The target is a DUF2642 domain-containing protein from an unclassified Paenibacillus.

Target sequence: MSIISNGNQILPGTAIYSLLKRHIGSIIYITTSTGNEEGQLMAFNANFLTITTTALETKYVLTAELVSFTFRS

Starting nanobody, numbered sequentially along the chain: EVQLVESGGGLVQAGGSLRLSCAASGFAVRRGLMTWYRQAPGKEREWVAAIDVQGIPFYADSVKGRFTISRDNSKNTVYLQMNSLKPEDTAVYYCNVRVRGRSGRVDEYWGQGTQVTVSS

The predicted pose of the binder on its target:
């Protein structure tokens, strides 16, 4: 059973990579397969986003669980 | 009343170093997400570095390896050590906090900024 595949990674050279990179430091609103998250986007890599939530907790959101996201500046 | 006061800016030659300070009052810095932003003339504000309530530091790619954010809880102050400065680091640097207030809501506060100028 594979939970993560190449199709779910955020790779350099993709539009989603460029979008996330220019919004580091912004508030991101994330919908995942299991719920919603809100926080400041702190970092990301191919496999997860790092956010600081509205409760001021650090949370790692797996790219495989992403459905949608929006930014507020 | 929450206040943030930045200091430590100035004129420095390329390759030099500066340490910025953000002195906080009205809350304990260990309880906030403390962030440095910068804004150069004619450009949008850029996120630079942050230190979260756990003390974990985060950096923009453009400053990794050159800048270090740190926190001194006894002085209620956050620092940005800037080494190997480049002309493109020239900007007004702003301290920012997101912190839980007495109401339980997280509020955002900004300092007035400190100018950093890096000459070639």
């Amino acid at each position: 059973m594979s939970i993560i595949s190449n199709g779910n990674q955020i790779l350099p050279g993709t539009a989603i990579y460029s979008l996330l990179k220019r919004h580091i430091g912004s508030i991101i609103y994330i919908t995942t397969s299991t719920g919603n998250e809100e926080g400041q986007l702190m970092a990301f890599n191919a496999n997860f986003l790092t956010i600081t939530t509205t409760a001021l907790e650090t949370k790692y959101v797996l790219t495989a669980e992403l459905v949608s996201f929006t930014f507020r500046s | 009343e929450v206040q943030l006061v930045e200091s430590g800016g100035g004129l420095v030659q390329a390759g030099g170093s500066l340490r910025l300070s953000c002195a906080a009052s009205g809350f304990a810095v260990r309880r906030g997400l403390m962030t440095w932003y910068r804004q150069a003339p004619g450009k949008e504000r850029e996120w630079v570095a942050a230190i979260d309530v756990q003390g974990i530091p985060f950096y923009a790619d453009s400053v990794k390896g050159r800048f270090t954010i740190s926190r001194d809880n006894s002085k209620n102050t956050v620092y940005l050590q800037m080494n190997s400065l480049k002309p493109e680091d020239t900007a007004v640097y702003y301290c920012n906090v997101r912190v839980r207030g007495r109401s339980g809501r997280v509020d955002e506060y900004w300092g007035q900024g400190t100018q950093v100028t890096v000459s070639s």

Nothing here was tested at the bench: all structures and effects on binding are model predictions.

The first candidate combines Leu33→Tyr, Phe58→Tyr and Val99→Ala, and is flagged for a large predicted loss of affinity. In the starting design, our template, Leu33 in CDR1 packs against the target's Gln40, Met42 and Thr52, Phe58 in CDR2 against its Met42 and Thr50, and Val99 in CDR3 grazes its Leu56. The tyrosines may crowd the Met42 patch, but the model finds no reliable pose to show it.

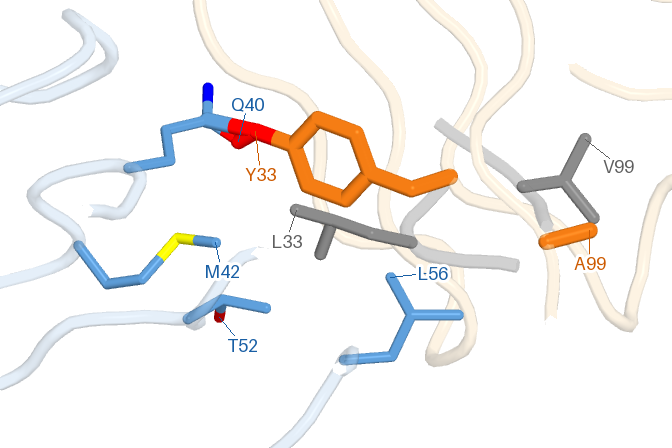
Leu33→Tyr and Val99→Ala near target Gln40, Met42, Thr52 and Leu56, with old side chains gray, new ones orange and target residues blue. Here and below, any dashes link polar atoms that lie close in one sampled model; only those that persist from model to model count as bonds in the text.

Relative to the template, Asp52→Met, Phe58→Val and Arg100→Lys make a far poorer predicted binder. Asp52 in CDR2 hydrogen-bonds to the target's Thr58, a role methionine fills badly, and valine offers less packing surface than Phe58. Arg100 in CDR3 only brushes the target's Thr54–Leu56 loop. The new contacts are uncertain.

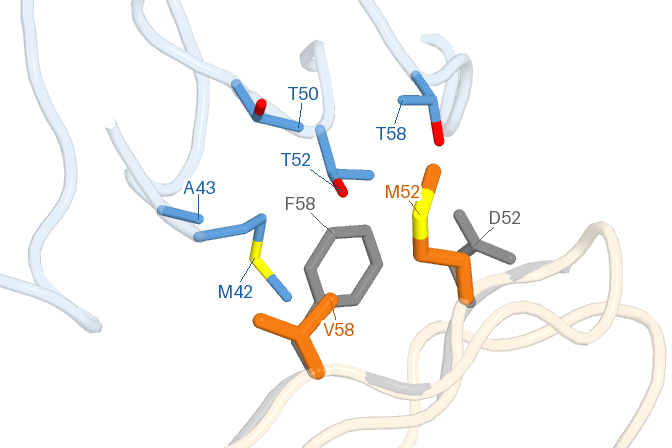
Phe58→Val and Asp52→Met, overlaid on the template's pose, near target Met42, Thr50 and Thr58.

The candidate with Asp52→Glu and Arg98→Lys shows essentially no change in computed affinity. Both substitutions preserve charge and hydrogen bonding: Glu52 still reaches the target's Thr58, and Lys98 in CDR3 its Gln40. Arginine's packing against target Ile27 disappears, as does the binder's Leu33 contact with Gln40. The template stays.

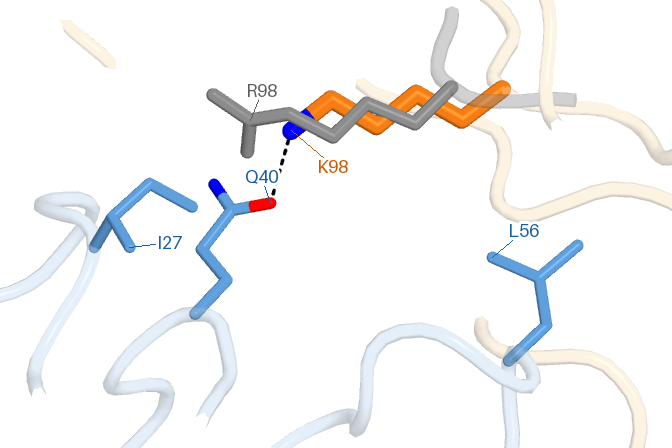
Arg98→Lys near target Ile27, Gln40 and Leu56.

Asp52→Asn, Phe58→Trp and Arg98→Ser draw a flag for a steep drop in predicted affinity. Serine is probably too short to reach the target's Gln40, tryptophan may overfill the space by its Met42, and asparagine removes the charge facing its Thr58. Without a dependable pose, these remain guesses.

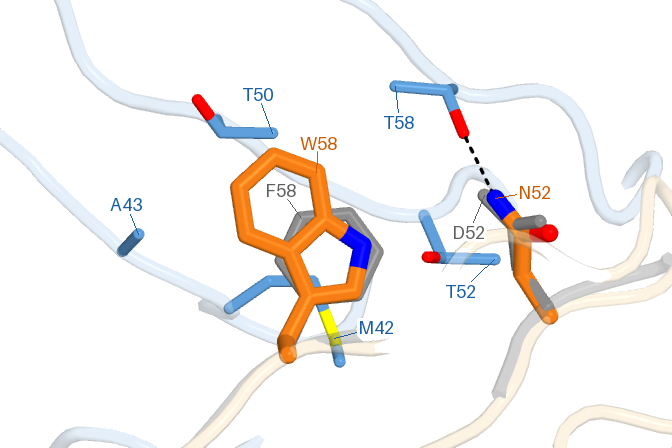
Phe58→Trp and Asp52→Asn near target Met42, Thr50 and Thr58.

With Arg31→Met and Arg100→Tyr, the nanobody is expected to bind less well than the template. Arg31 in CDR1 and Arg100 make only glancing contact around the target's Leu56. Two positive charges go, but those light contacts don't explain the loss, and the new pose is unresolved.

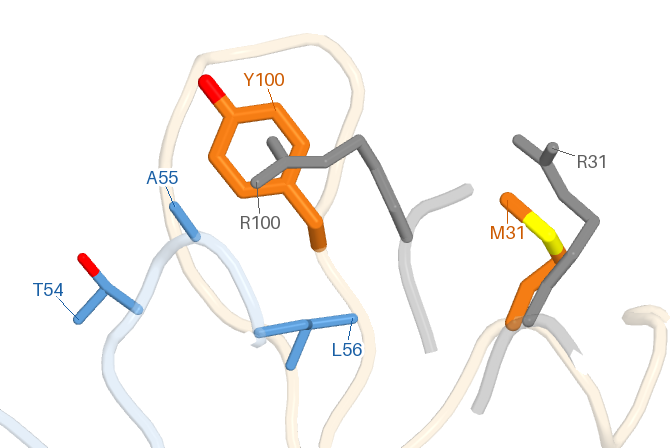
Arg100→Tyr and Arg31→Met near target Thr54, Ala55 and Leu56.

Pairing Leu33→Tyr with Arg98→Asn gives a large loss in modelled affinity. Both original residues touch the target's Gln40, and one grows while the other shrinks. No convincing pose emerges. Tyr33 has now appeared in two heavy losses, though never alone.

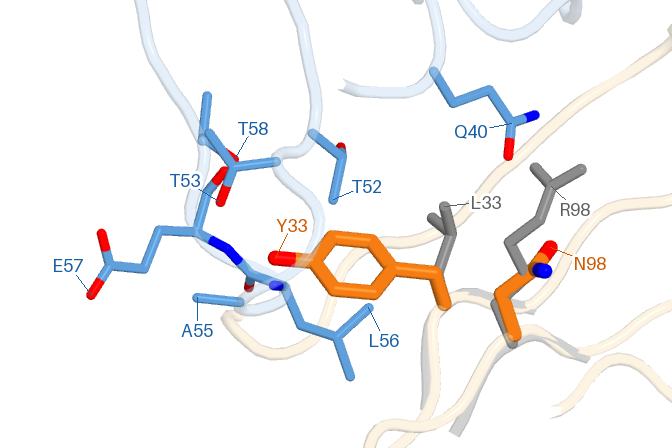
Leu33→Tyr and Arg98→Asn, overlaid on the template's pose, near target Gln40, Thr52 and Leu56.

The flag on Asp52→Gly and Val53→Pro is a sharp fall in predicted affinity. Glycine has no side chain to bond with the target's Thr58. Proline replaces a valine that packs against target Leu56, and it restricts the backbone. Together they may reshape CDR2, though the model cannot place this candidate reliably.

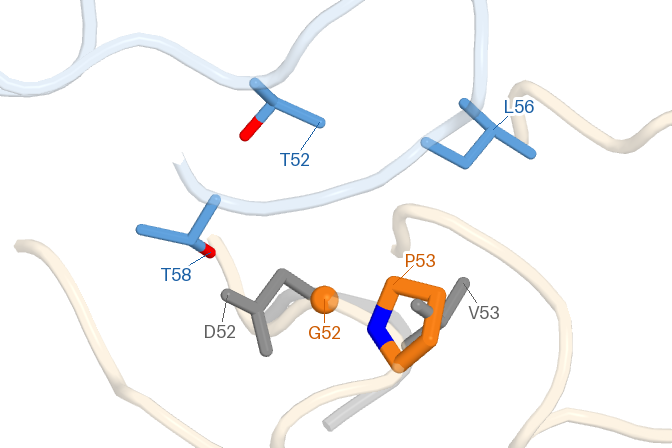
Val53→Pro and Asp52→Gly near target Thr52, Leu56 and Thr58.

Compared with the template, Arg98→Lys and Asp107→Gly make a better predicted binder. Lys98 again keeps the bond to target Gln40, while its own Ile27 contact and Leu33's Gln40 contact lapse. The framework's Asp61 gains packing against target Lys21, its salt-bridge partner. Position 107 in CDR3 makes no lasting contact either way, so any benefit from glycine is presumably indirect. This becomes the template.

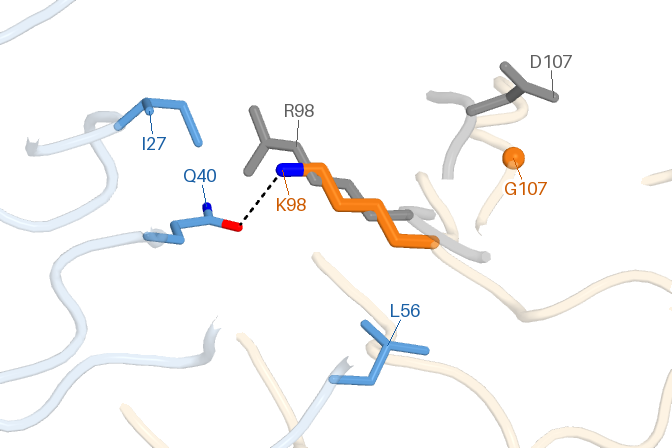
Arg98→Lys and Asp107→Gly, shown with target Ile27, Gln40 and Leu56.

Ala50→Tyr with Asp52→Ile brings a major loss in computed affinity. The binder's small Ala50 sits at the edge of target Met42, where a ring may not fit, and isoleucine cannot hydrogen-bond to target Thr58. Either could be responsible, and no trustworthy pose separates them.

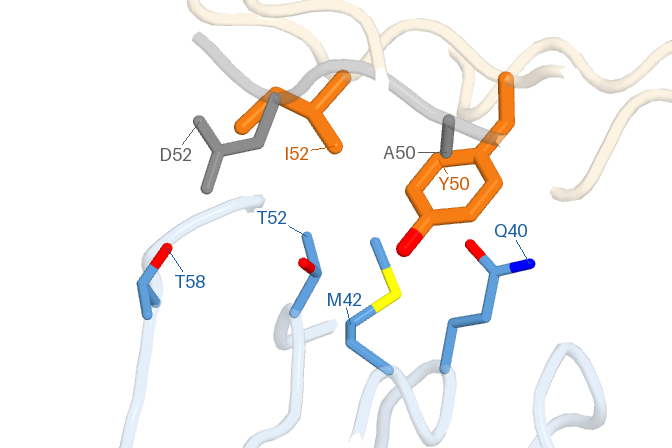
Ala50→Tyr and Asp52→Ile near target Met42, Thr52 and Thr58.

Asp52→Glu and Ile56→Leu, both in CDR2, are flagged for a predicted affinity gain. Glutamate keeps the hydrogen bond to target Thr58 from a longer arm. The binder's new Leu56 lightly touches target Tyr60, where isoleucine made no steady contact. The credit can't be divided, and both substitutions join the template.

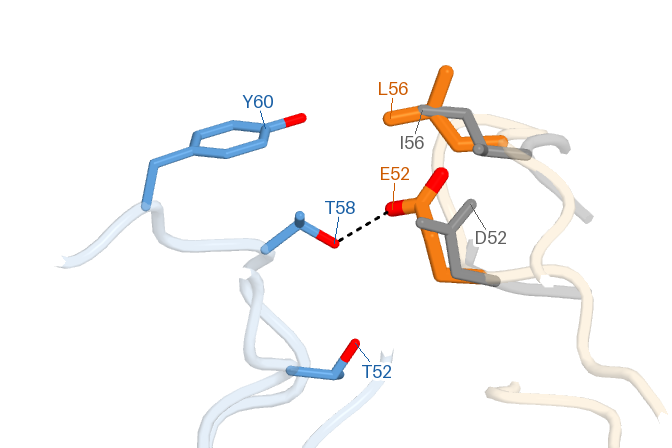
Asp52→Glu and Ile56→Leu near target Thr52, Thr58 and Tyr60.

Against this template, Leu56→Ile, Phe58→Ile and Val106→Leu yield a much weaker predicted binder. The first undoes the substitution that touched target Tyr60. The second removes a ring spanning target Met42, Ala43 and Thr50, and the third enlarges a CDR3 residue resting on target Leu56. The pose is uncertain, but since all three stay hydrophobic, shape probably matters.

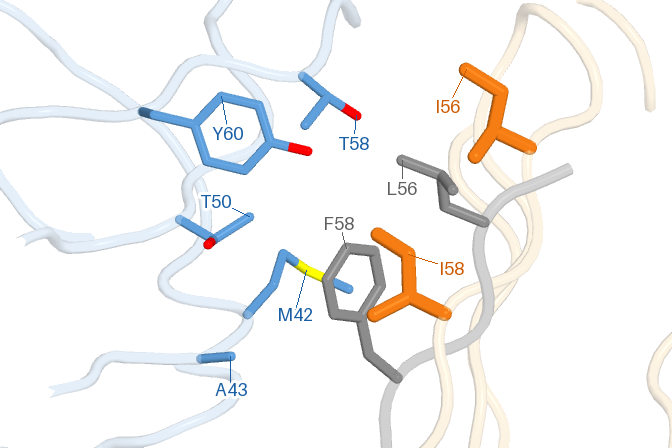
Phe58→Ile and Leu56→Ile near target Met42, Ala43, Thr50 and Tyr60.

The candidate carrying Gln54→Glu and Arg100→Lys loses predicted affinity. Position 54 in CDR2 has no stable target contact before or after. Lys100 packs against target Ala55, whereas arginine skimmed both that residue and neighboring Leu56. These contacts offer no clear reason for the decline.

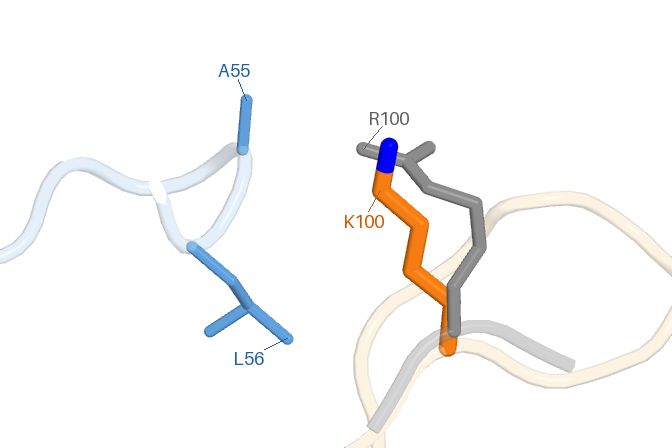
Arg100→Lys near target Ala55 and Leu56.

For Val53→Leu, Pro57→Thr and Ser103→Asp, the flag is a gain in modelled affinity. In the template, Val53 only grazes the target's Leu56, and the longer leucine packs against it. Positions 57 in CDR2 and 103 in CDR3 make no consistent contact before or after. Hydrophobic packing is a plausible explanation, though it isn't isolated, and all three enter the template.

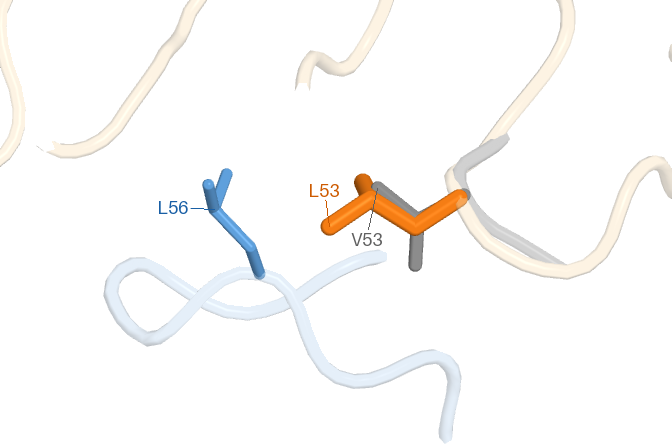
Val53→Leu beside target Leu56.

Leu53→Pro and Val99→Pro leave the nanobody a far poorer predicted binder than the template. Leu53 packs against target Leu56, and Val99 just reaches it. Each proline removes a backbone hydrogen-bond donor and may distort its loop, although the resulting pose is too uncertain to tell.

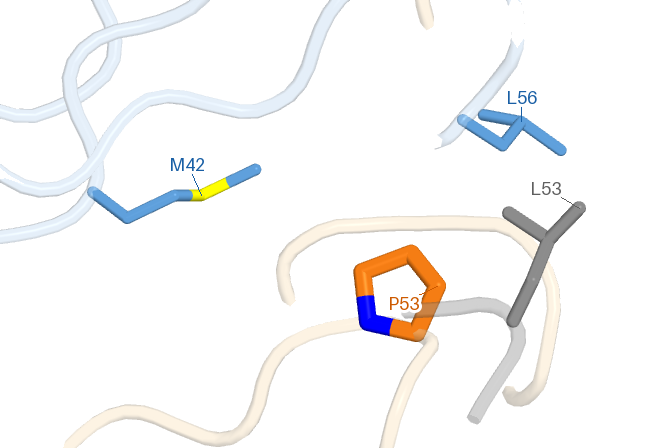
Leu53→Pro near target Met42 and Leu56.

Glu52→Val with Leu53→Arg shows a large drop in computed affinity. Valine gives up the hydrogen bond to target Thr58, merely brushing it and the target's Met42 and Thr52. Arg53 still packs against target Leu56 and even bonds to its backbone. That new bond apparently cannot offset losing the glutamate or placing a charge beside a hydrophobic residue.

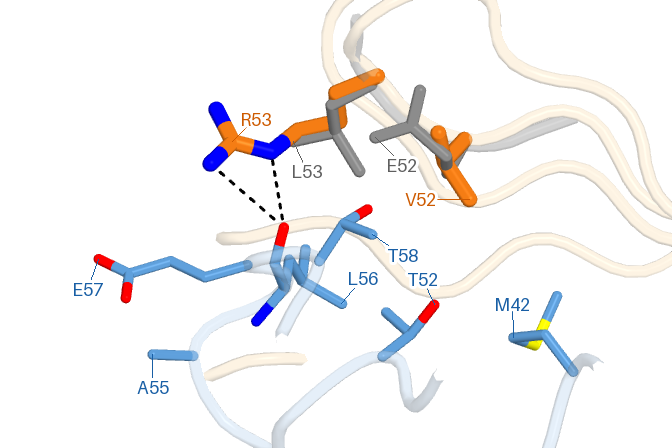
Leu53→Arg and Glu52→Val near target Met42, Thr52, Leu56 and Thr58.

Leu33→Met and Glu52→Asn are flagged for a heavy predicted loss of affinity. Yet Met33 packs against target Met42 and Thr52 as leucine did, and Asn52 still bonds to target Thr58. The contacts don't explain this result. The missing negative charge or methionine's greater flexibility might.

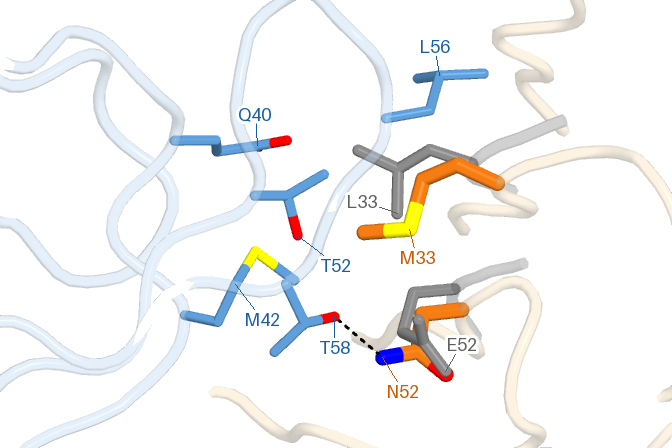
Leu33→Met and Glu52→Asn near target Met42, Thr52 and Thr58.

The best design overall is therefore the template carrying Asp52→Glu, Val53→Leu, Ile56→Leu, Pro57→Thr, Arg98→Lys, Ser103→Asp and Asp107→Gly. It is predicted to bind far better than the starting nanobody, with moderate confidence in the modelled interface.

Its sequence: EVQLVESGGGLVQAGGSLRLSCAASGFAVRRGLMTWYRQAPGKEREWVAAIELQGLTFYADSVKGRFTISRDNSKNTVYLQMNSLKPEDTAVYYCNVKVRGRDGRVGEYWGQGTQVTVSS

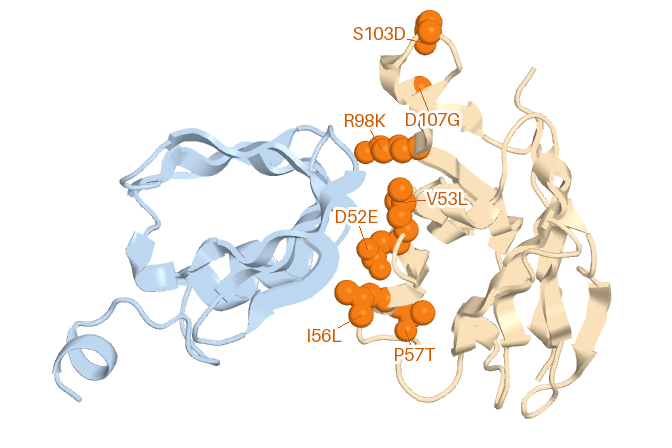
The whole final complex, with the target pale blue, the binder pale orange and side chains that differ from the start as orange spheres.

For this target, the predictions favor closely fitted hydrophobic side chains around two residues. The target's Met42 is covered by the binder's Leu33, Ala50 and Phe58: a leucine, a small residue and a phenyl ring. The target's Leu56 is met by the aliphatic Leu53 and Val106.

Opposite target Thr58, they favor an acid at binder position 52. Every candidate without aspartate or glutamate there fares much worse, even one that keeps the hydrogen bond, though each carries other substitutions too. Binder position 98 accepts arginine or lysine, both long and positively charged. The framework contributes as well, with Tyr37 bonding to target Gln40, Trp47 packing against target Ile24 and Gly25, and Asp61 pairing with target Lys21. None of those three was varied.

The predictions argue against bulky rings at binder positions 33 and 50, proline at 53, short side chains at 98, and replacing Phe58 or Arg100. These substitutions were all tried in combination, so they are patterns to be wary of rather than individually established causes.